Researcher: The target is a YtkA-like domain-containing protein from Campylobacterales, or possibly one domain of it. Its site consists of methionine-rich loops and neighbouring strands.

The target sequence is: MKSKFILVAMLLASLSFGAAWEQSASVQNIKAAVSSNKPLVVGRNELVVTLKQQNKPIENAVVEVKAFMPAMPGMPAMESRGKAVRQGHGSYKTTVSLDMRGTWQLHIFVTTKEGKKYRLKTSATI

The starting minibinder, of 87 residues, is: DPMGEPVSEEVVREAIELLERMIRESEELRAVARLSLEVVKMFVEAGARKRGFVALLKHLLREHKKYKKRHPEFYDELVRIYEKAKQ

Modelled complex:
Amino acid sequence: MKSKFILVAMLLASLSFGAAWEQSASVQNIKAAVSSNKPLVVGRNELVVTLKQQNKPIENAVVEVKAFMPAMPGMPAMESRGKAVRQGHGSYKTTVSLDMRGTWQLHIFVTTKEGKKYRLKTSATI
Amino acid sequence: DPMGEPVSEEVVREAIELLERMIRESEELRAVARLSLEVVKMFVEAGARKRGFVALLKHLLREHKKYKKRHPEFYDELVRIYEKAKQ
């Protein structure tokens, strides 16, 4: 009897420590959590985007993430795009390159199965 | 992905040296070369990977293009460094 609660607590605790990095964004009634199970590095980073609309997972969307650093005097804008692969349960996995240290904008482009388009924004500092 | 590798230290040194020569030897190029050098040093300090540094060098070629005919010795060297950076 008591061992069932210990197992559930251990599973919930492991879920609490599942991401080494995460950020959130929202637009209208769409919410995104962007996460990595590793600290972000200069170079290639694998990201998971979890999408909800009114607390329900968004299934079967087309998702793309753009990592973007704006132009500055003497320096071009830099960007990397990653199309995401569906993982189920509203989760989508992709890779983007963060080609130097600094603050990158992360743009999350979502096209729902109904064809509605959304853009969410957050950031990553590495 | 080879572009995700660290940038060649030789390429970095050659770029810095070329920009320093432009600053020393050409009044016409001095302002643009000082800006270029500042940005190169910033990329190095930010740990820019090969992809980022190659993109910067391509941008520098665009910024210096109007001096190509009057200063071919500097422009041609910048082209050479850019091509080496892509290898």

How do they meet?

Modeller: The binder's second and third helices lie against the target loop from Pro73 to Pro76. The end of the second helix and the following loop meet target Val42, Asp99, Met100 and Arg101. These structures and all effects on binding are computed, not measured.

Researcher: What does Leu56→Phe do in the binder's third helix?

Modeller: Leu56 only grazes target Gly74 and Pro76. The change is predicted to be damaging, so the start remains the incumbent. The mutant has no reliable placement, perhaps because the ring crowds that loop.

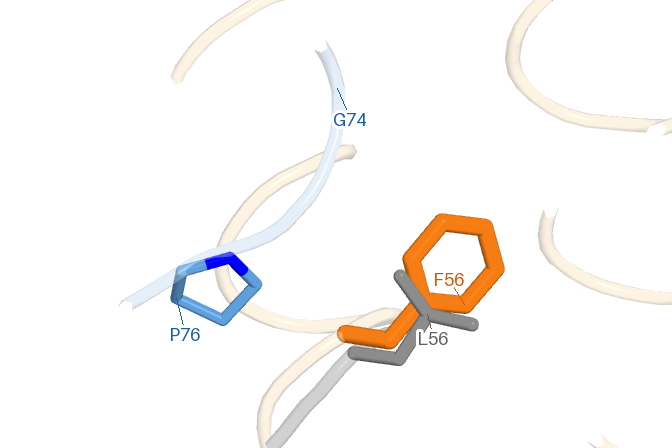
Leu56→Phe overlaid on the incumbent's pose, with the old side chain gray, the new one orange, and target Gly74 and Pro76 blue. Dashes in these pictures mark polar contacts in a single prediction; the description keeps to bonds found in a majority of the models.

Researcher: And Val7→Pro/Phe43→Tyr?

Modeller: Val7, in a loop, makes no lasting target contact; Phe43, in the second helix, rests on target Met75, Met78 and Met100. Predicted binding is much stronger, and both changes are kept. Tyr43 retains Met75 and Met100, while binder Ala48 and Arg49 gain packing on target Met100 and Asp99, respectively. Pro7 gains no contact, making tyrosine the likelier cause, though neither change is isolated.

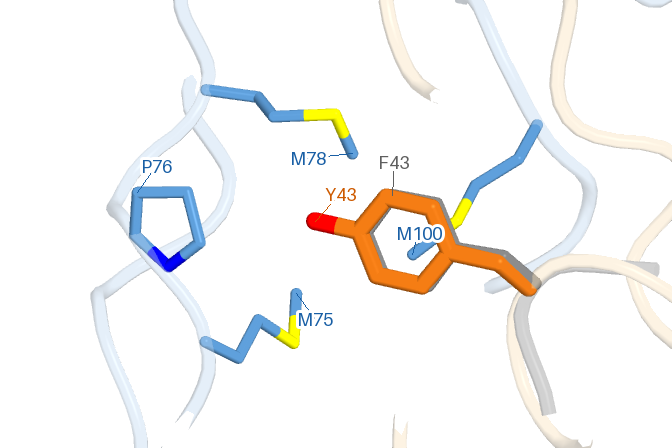
Phe43→Tyr beside target Met75, Met78 and Met100.

Researcher: What about Arg49→Leu, in the loop between those helices?

Modeller: Arg49 lies against target Val42 and Asp99, sharing a backbone hydrogen bond with the latter. This mutant is a far poorer predicted binder. Leucine preserves those contacts, so they don't explain the drop.

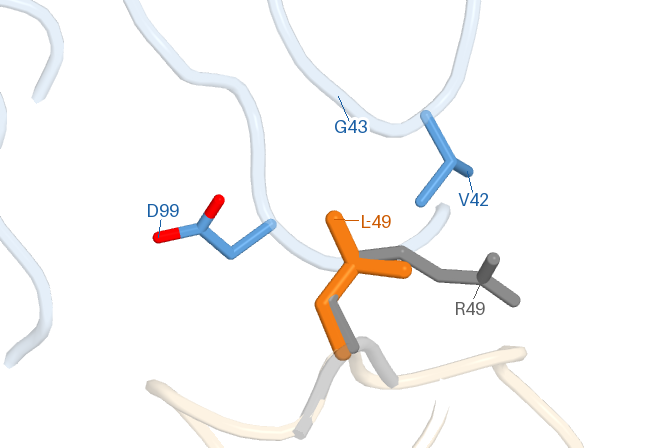
Arg49→Leu beside target Val42, Gly43 and Asp99.

Researcher: How does Val39→Trp/Gly47→Asp fare?

Modeller: Val39, in the second helix, sits on target Gly74 and Met75; loop residue Gly47 skims target Val42 and Asp99 through Arg101. The modelled interaction gets much weaker, with no dependable pose. Tryptophan may be too bulky, or aspartate may repel Asp99.

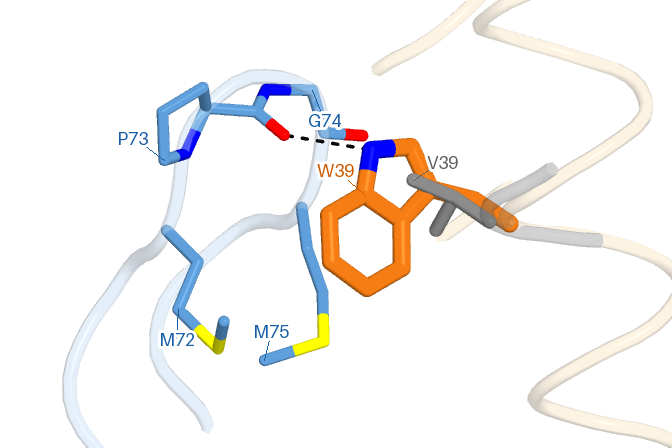
Val39→Trp against target Met72 through Met75.

Researcher: And Gly47→Gln/His59→Leu?

Modeller: Gly47 has only those light contacts, while His59, in the third helix, leans on target Met75 and Pro76. The pair is predicted to be highly deleterious. Docking becomes uncertain, possibly through losing glycine's flexibility or histidine's fit.

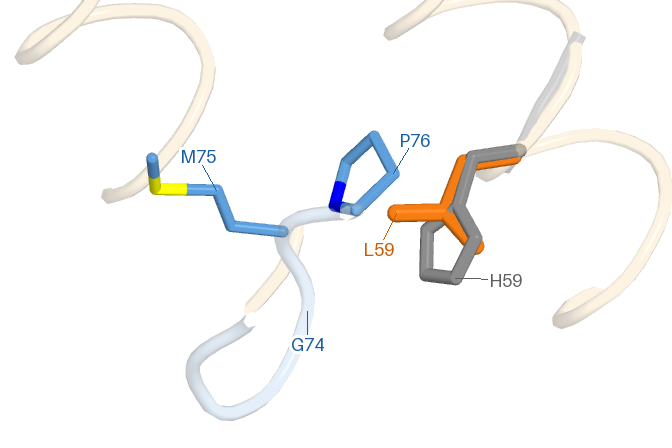
His59→Leu overlaid on the incumbent's pose, near target Met75 and Pro76.

Researcher: What happens with Ala48→Lys/Leu60→Ser?

Modeller: Ala48 touches target Met100 from the loop, and Leu60 brushes target Gly74 from the third helix. Predicted binding is far weaker, and no clear arrangement emerges. Lysine may not fit alanine's space, or serine may loosen the helices.

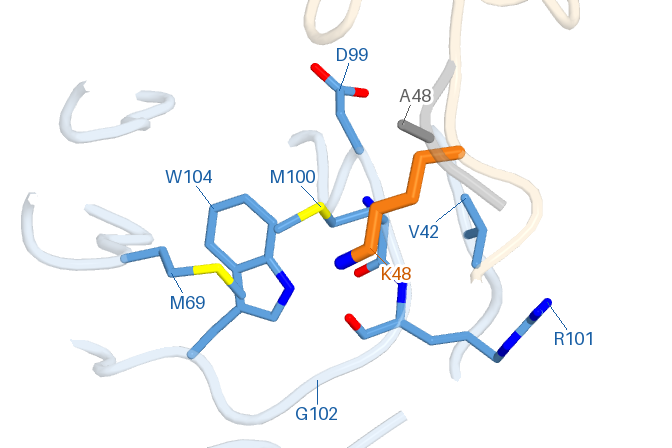
Ala48→Lys overlaid on the incumbent's pose, near target Asp99, Met100 and Arg101.

Researcher: And Leu35→Tyr/Tyr43→Ile, both in the second helix?

Modeller: Leu35 contacts target Gly74, and Tyr43 spans target Met75 and Met100. Together the changes are predicted to be very damaging. The binder cannot be placed with confidence; perhaps redistributing bulk spoils the helix's fit.

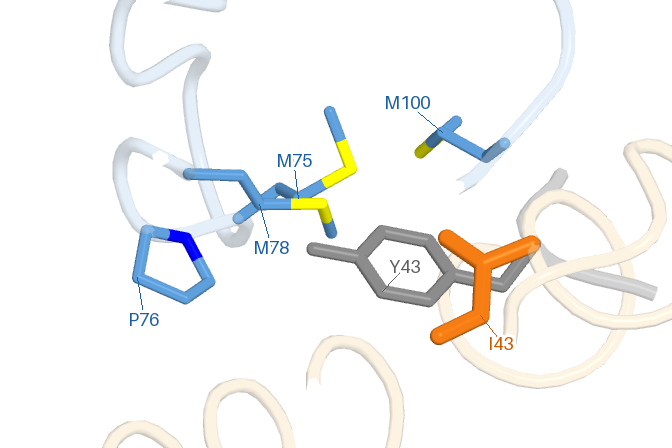
Tyr43→Ile beside target Met75, Met78 and Met100.

Researcher: What about Arg49→Leu/Ala55→Lys?

Modeller: Arg49 meets target Val42 and Asp99, while Ala55, in the third helix, hardly reaches target Pro76. The pair is predicted to be advantageous and joins the incumbent. Leu49 keeps the old contacts, and Lys55 now rests on Pro76. Since leucine alone is unfavourable, lysine appears responsible, perhaps by laying its long hydrocarbon stem against the proline ring.

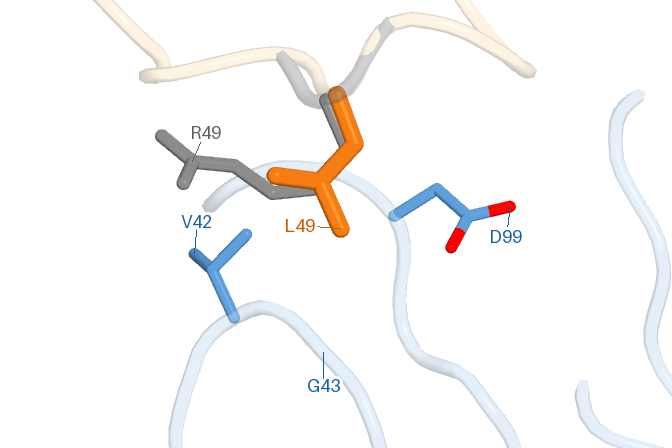
Arg49→Leu in the paired mutant, beside target Val42, Gly43 and Asp99.

Researcher: And Val39→Ile/Tyr43→Phe?

Modeller: Val39 covers target Gly74 and Met75; Tyr43 covers Met75 and Met100. The modelled interaction gets weaker. Those contacts persist and Phe43 adds target Met78, so the contacts offer no clear explanation.

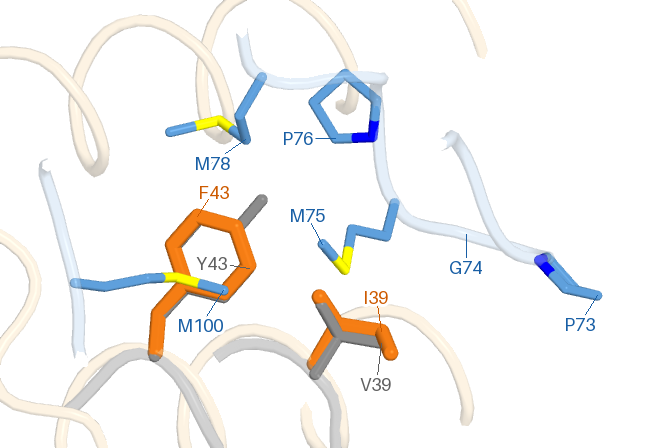
Val39→Ile/Tyr43→Phe beside target Gly74, Met75, Met78 and Met100.

Researcher: What does Gly52→Ala do?

Modeller: Gly52, in the third helix, lightly touches target Met78. The mutant is a much better predicted binder and becomes the incumbent. Ala52 only skims target Met78 and Asp99, so the gain may come from steadying the helix, a shape alanine favours more than glycine does.

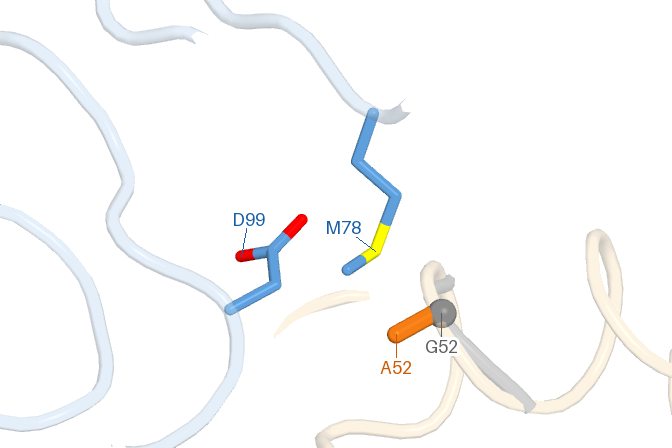
Gly52→Ala near target Met78 and Asp99.

Researcher: How about Ala46→Glu/Arg51→Asn?

Modeller: Ala46, ending the second helix, contacts target Met100 and Arg101 and bonds to the latter's backbone. Arg51, in the third helix, hydrogen-bonds to target Ser97 and forms a salt bridge with Asp99. Predicted binding is weaker. Glu46 gains a salt bridge to Arg101 but leaves Met100, and Asn51 scarcely reaches Asp99. The losses apparently outweigh the gains, which include a backbone bond from binder Pro2 to target Arg44.

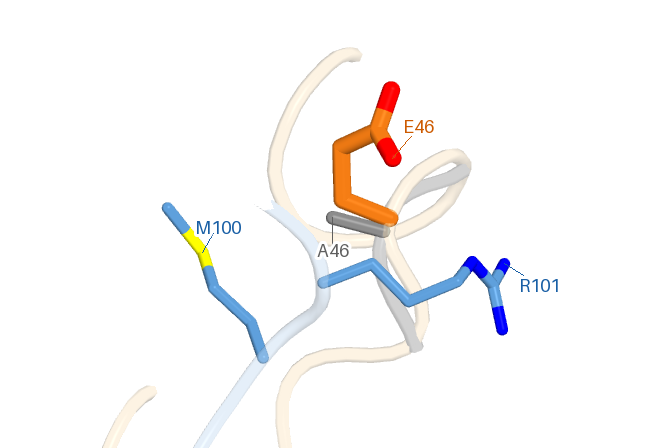
Ala46→Glu beside target Met100 and Arg101.

Researcher: And Arg51→Ser/His59→Leu?

Modeller: Arg51 holds target Ser97 and Asp99; His59 meets target Met75 and Pro76. This is predicted to be strongly deleterious. No trustworthy pose remains, plausibly because the third helix loses its hold on both patches.

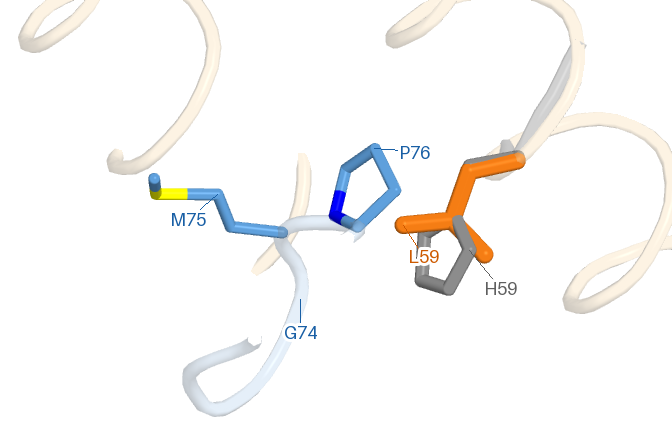
His59→Leu superposed on the incumbent's pose, by target Gly74 through Pro76.

Researcher: What about Ala48→Arg/Glu63→Asp?

Modeller: Ala48 sits against target Met100, and Glu63, in the third helix, grazes target Gly74. The modelled interaction gets far weaker, leaving the placement unresolved. As with lysine, crowding at binder position 48 is plausible, but both mutants carry another change.

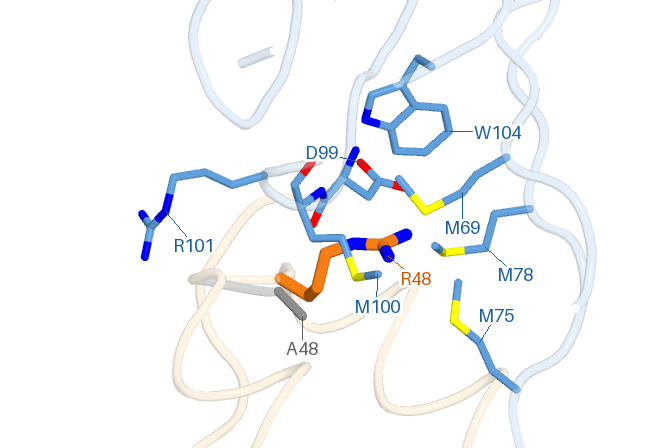
Ala48→Arg overlaid on the incumbent's pose, near target Met78, Met100 and Trp104.

Researcher: And Leu35→Asp?

Modeller: Leu35 now lies on target Pro73 and Gly74. The change is predicted to be neutral, and the incumbent stays. Asp35 makes no stable contact and binder His59 loses target Met75, while binder Lys55 regains packing on target Pro76, which has lapsed in the incumbent. Leucine's contact seems dispensable.

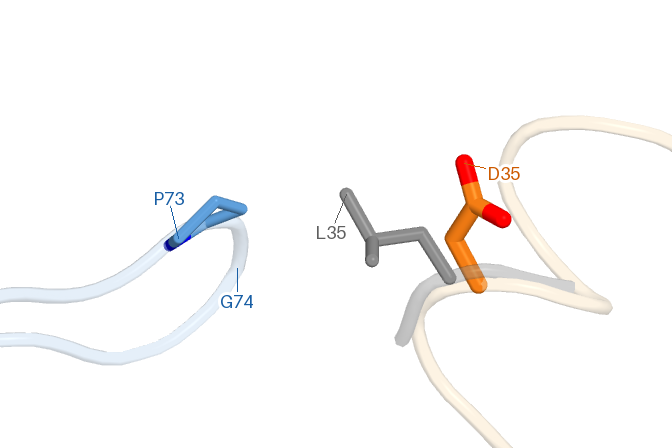
Leu35→Asp beside target Pro73 and Gly74.

Researcher: How does Arg51→Leu/His59→Ile compare?

Modeller: Arg51 again starts on target Ser97 and Asp99, and His59 on target Met75 and Pro76. The mutant is a much poorer predicted binder, without a convincing pose. Branched hydrocarbons probably cannot replace arginine's polar bonds or histidine's flat ring.

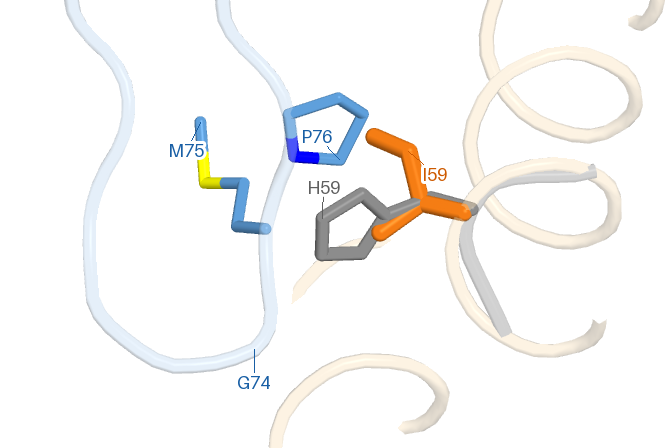
His59→Ile overlaid on the incumbent's pose, near target Met75 and Pro76.

Researcher: And Glu45→Arg/His59→Asp?

Modeller: Glu45, in the second helix, hydrogen-bonds through its backbone to target Arg101; His59 covers target Met75 and Pro76. Predicted binding is much weaker. Arg45 keeps the bond, but Asp59 loses Met75 and binder Leu35 loses target Pro73. Reduced packing may be responsible, or added positive charge near Arg101.

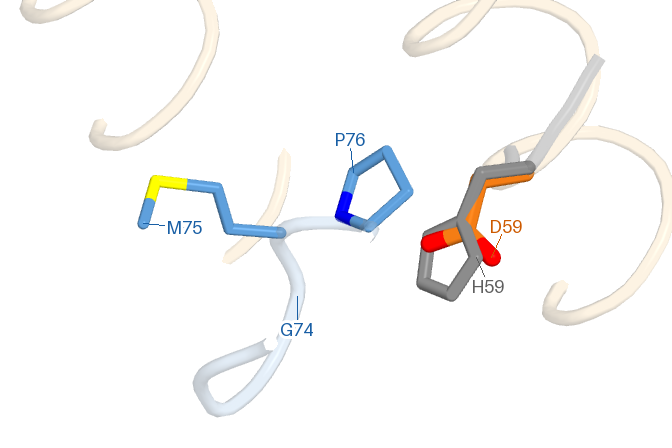
His59→Asp beside target Gly74, Met75 and Pro76.

Researcher: What about Tyr43→Val/Gly47→Arg?

Modeller: Tyr43 bridges target Met75 and Met100, and Gly47 brushes target Val42 and Asp99 through Arg101. The pair is predicted to be tolerated, with no real gain, so the incumbent stands. Val43 keeps only Met100, and Arg47 lies against Arg101 despite their like charges. Binder Glu45 and Ala48 lose their contacts, but new packing may compensate: binder Met42 on target Met72, and binder Ala52 and Lys55 on target Met78.

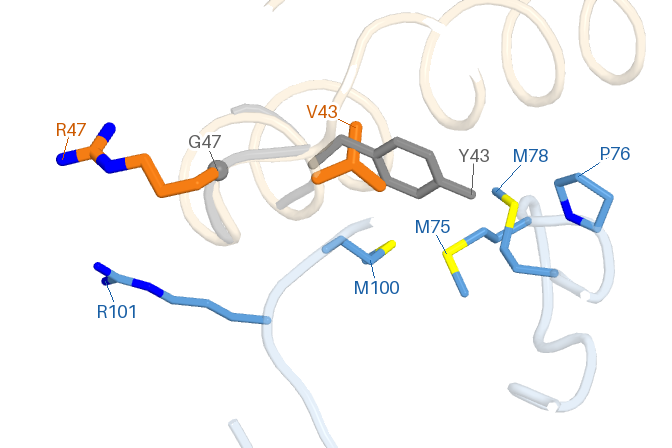
Tyr43→Val/Gly47→Arg beside target Met75, Met100 and Arg101.

Researcher: Which design comes out best overall?

Modeller: The one carrying Val7→Pro/Phe43→Tyr/Arg49→Leu/Gly52→Ala/Ala55→Lys, a far better predicted binder than the start, with a confidently modelled interface.

Its sequence is: DPMGEPPSEEVVREAIELLERMIRESEELRAVARLSLEVVKMYVEAGALKRAFVKLLKHLLREHKKYKKRHPEFYDELVRIYEKAKQ

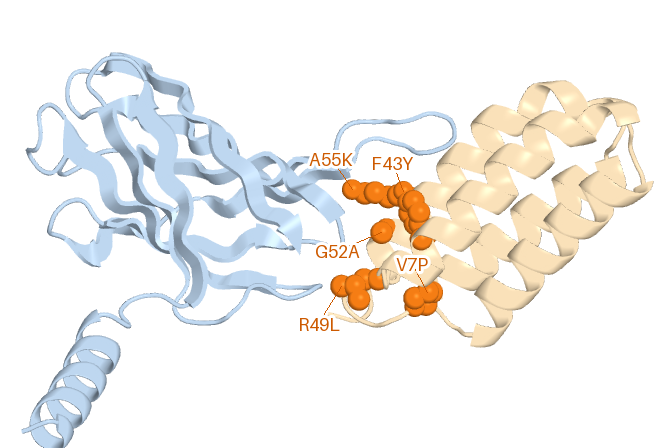
The final complex, with the target pale blue, the binder pale orange, and side chains that differ from the start as orange spheres.

Researcher: What does this target want from a binder?

Modeller: The predictions favour covering two patches. Against target Gly74 through Pro76, they favour the binder's compact Val39 and the ring of His59, with Tyr43 reaching from target Met75 to Met100. Along target Asp99 through Arg101, they favour backbone hydrogen bonds from binder positions 45, 46 and 49, small side chains at 46 and 48, and a long, positive Arg51 for target Ser97 and Asp99. In the binder's third helix, alanine is preferred to glycine at 52, and Leu49 is favoured only alongside Lys55.

They disfavour phenylalanine at binder position 56, and every mutant that enlarges Val39 or Ala48 or replaces Arg51 or His59, although those four positions change only in pairs. There is more latitude at Leu35, which accepts aspartate, and at Tyr43, where valine is tolerated together with Arg47.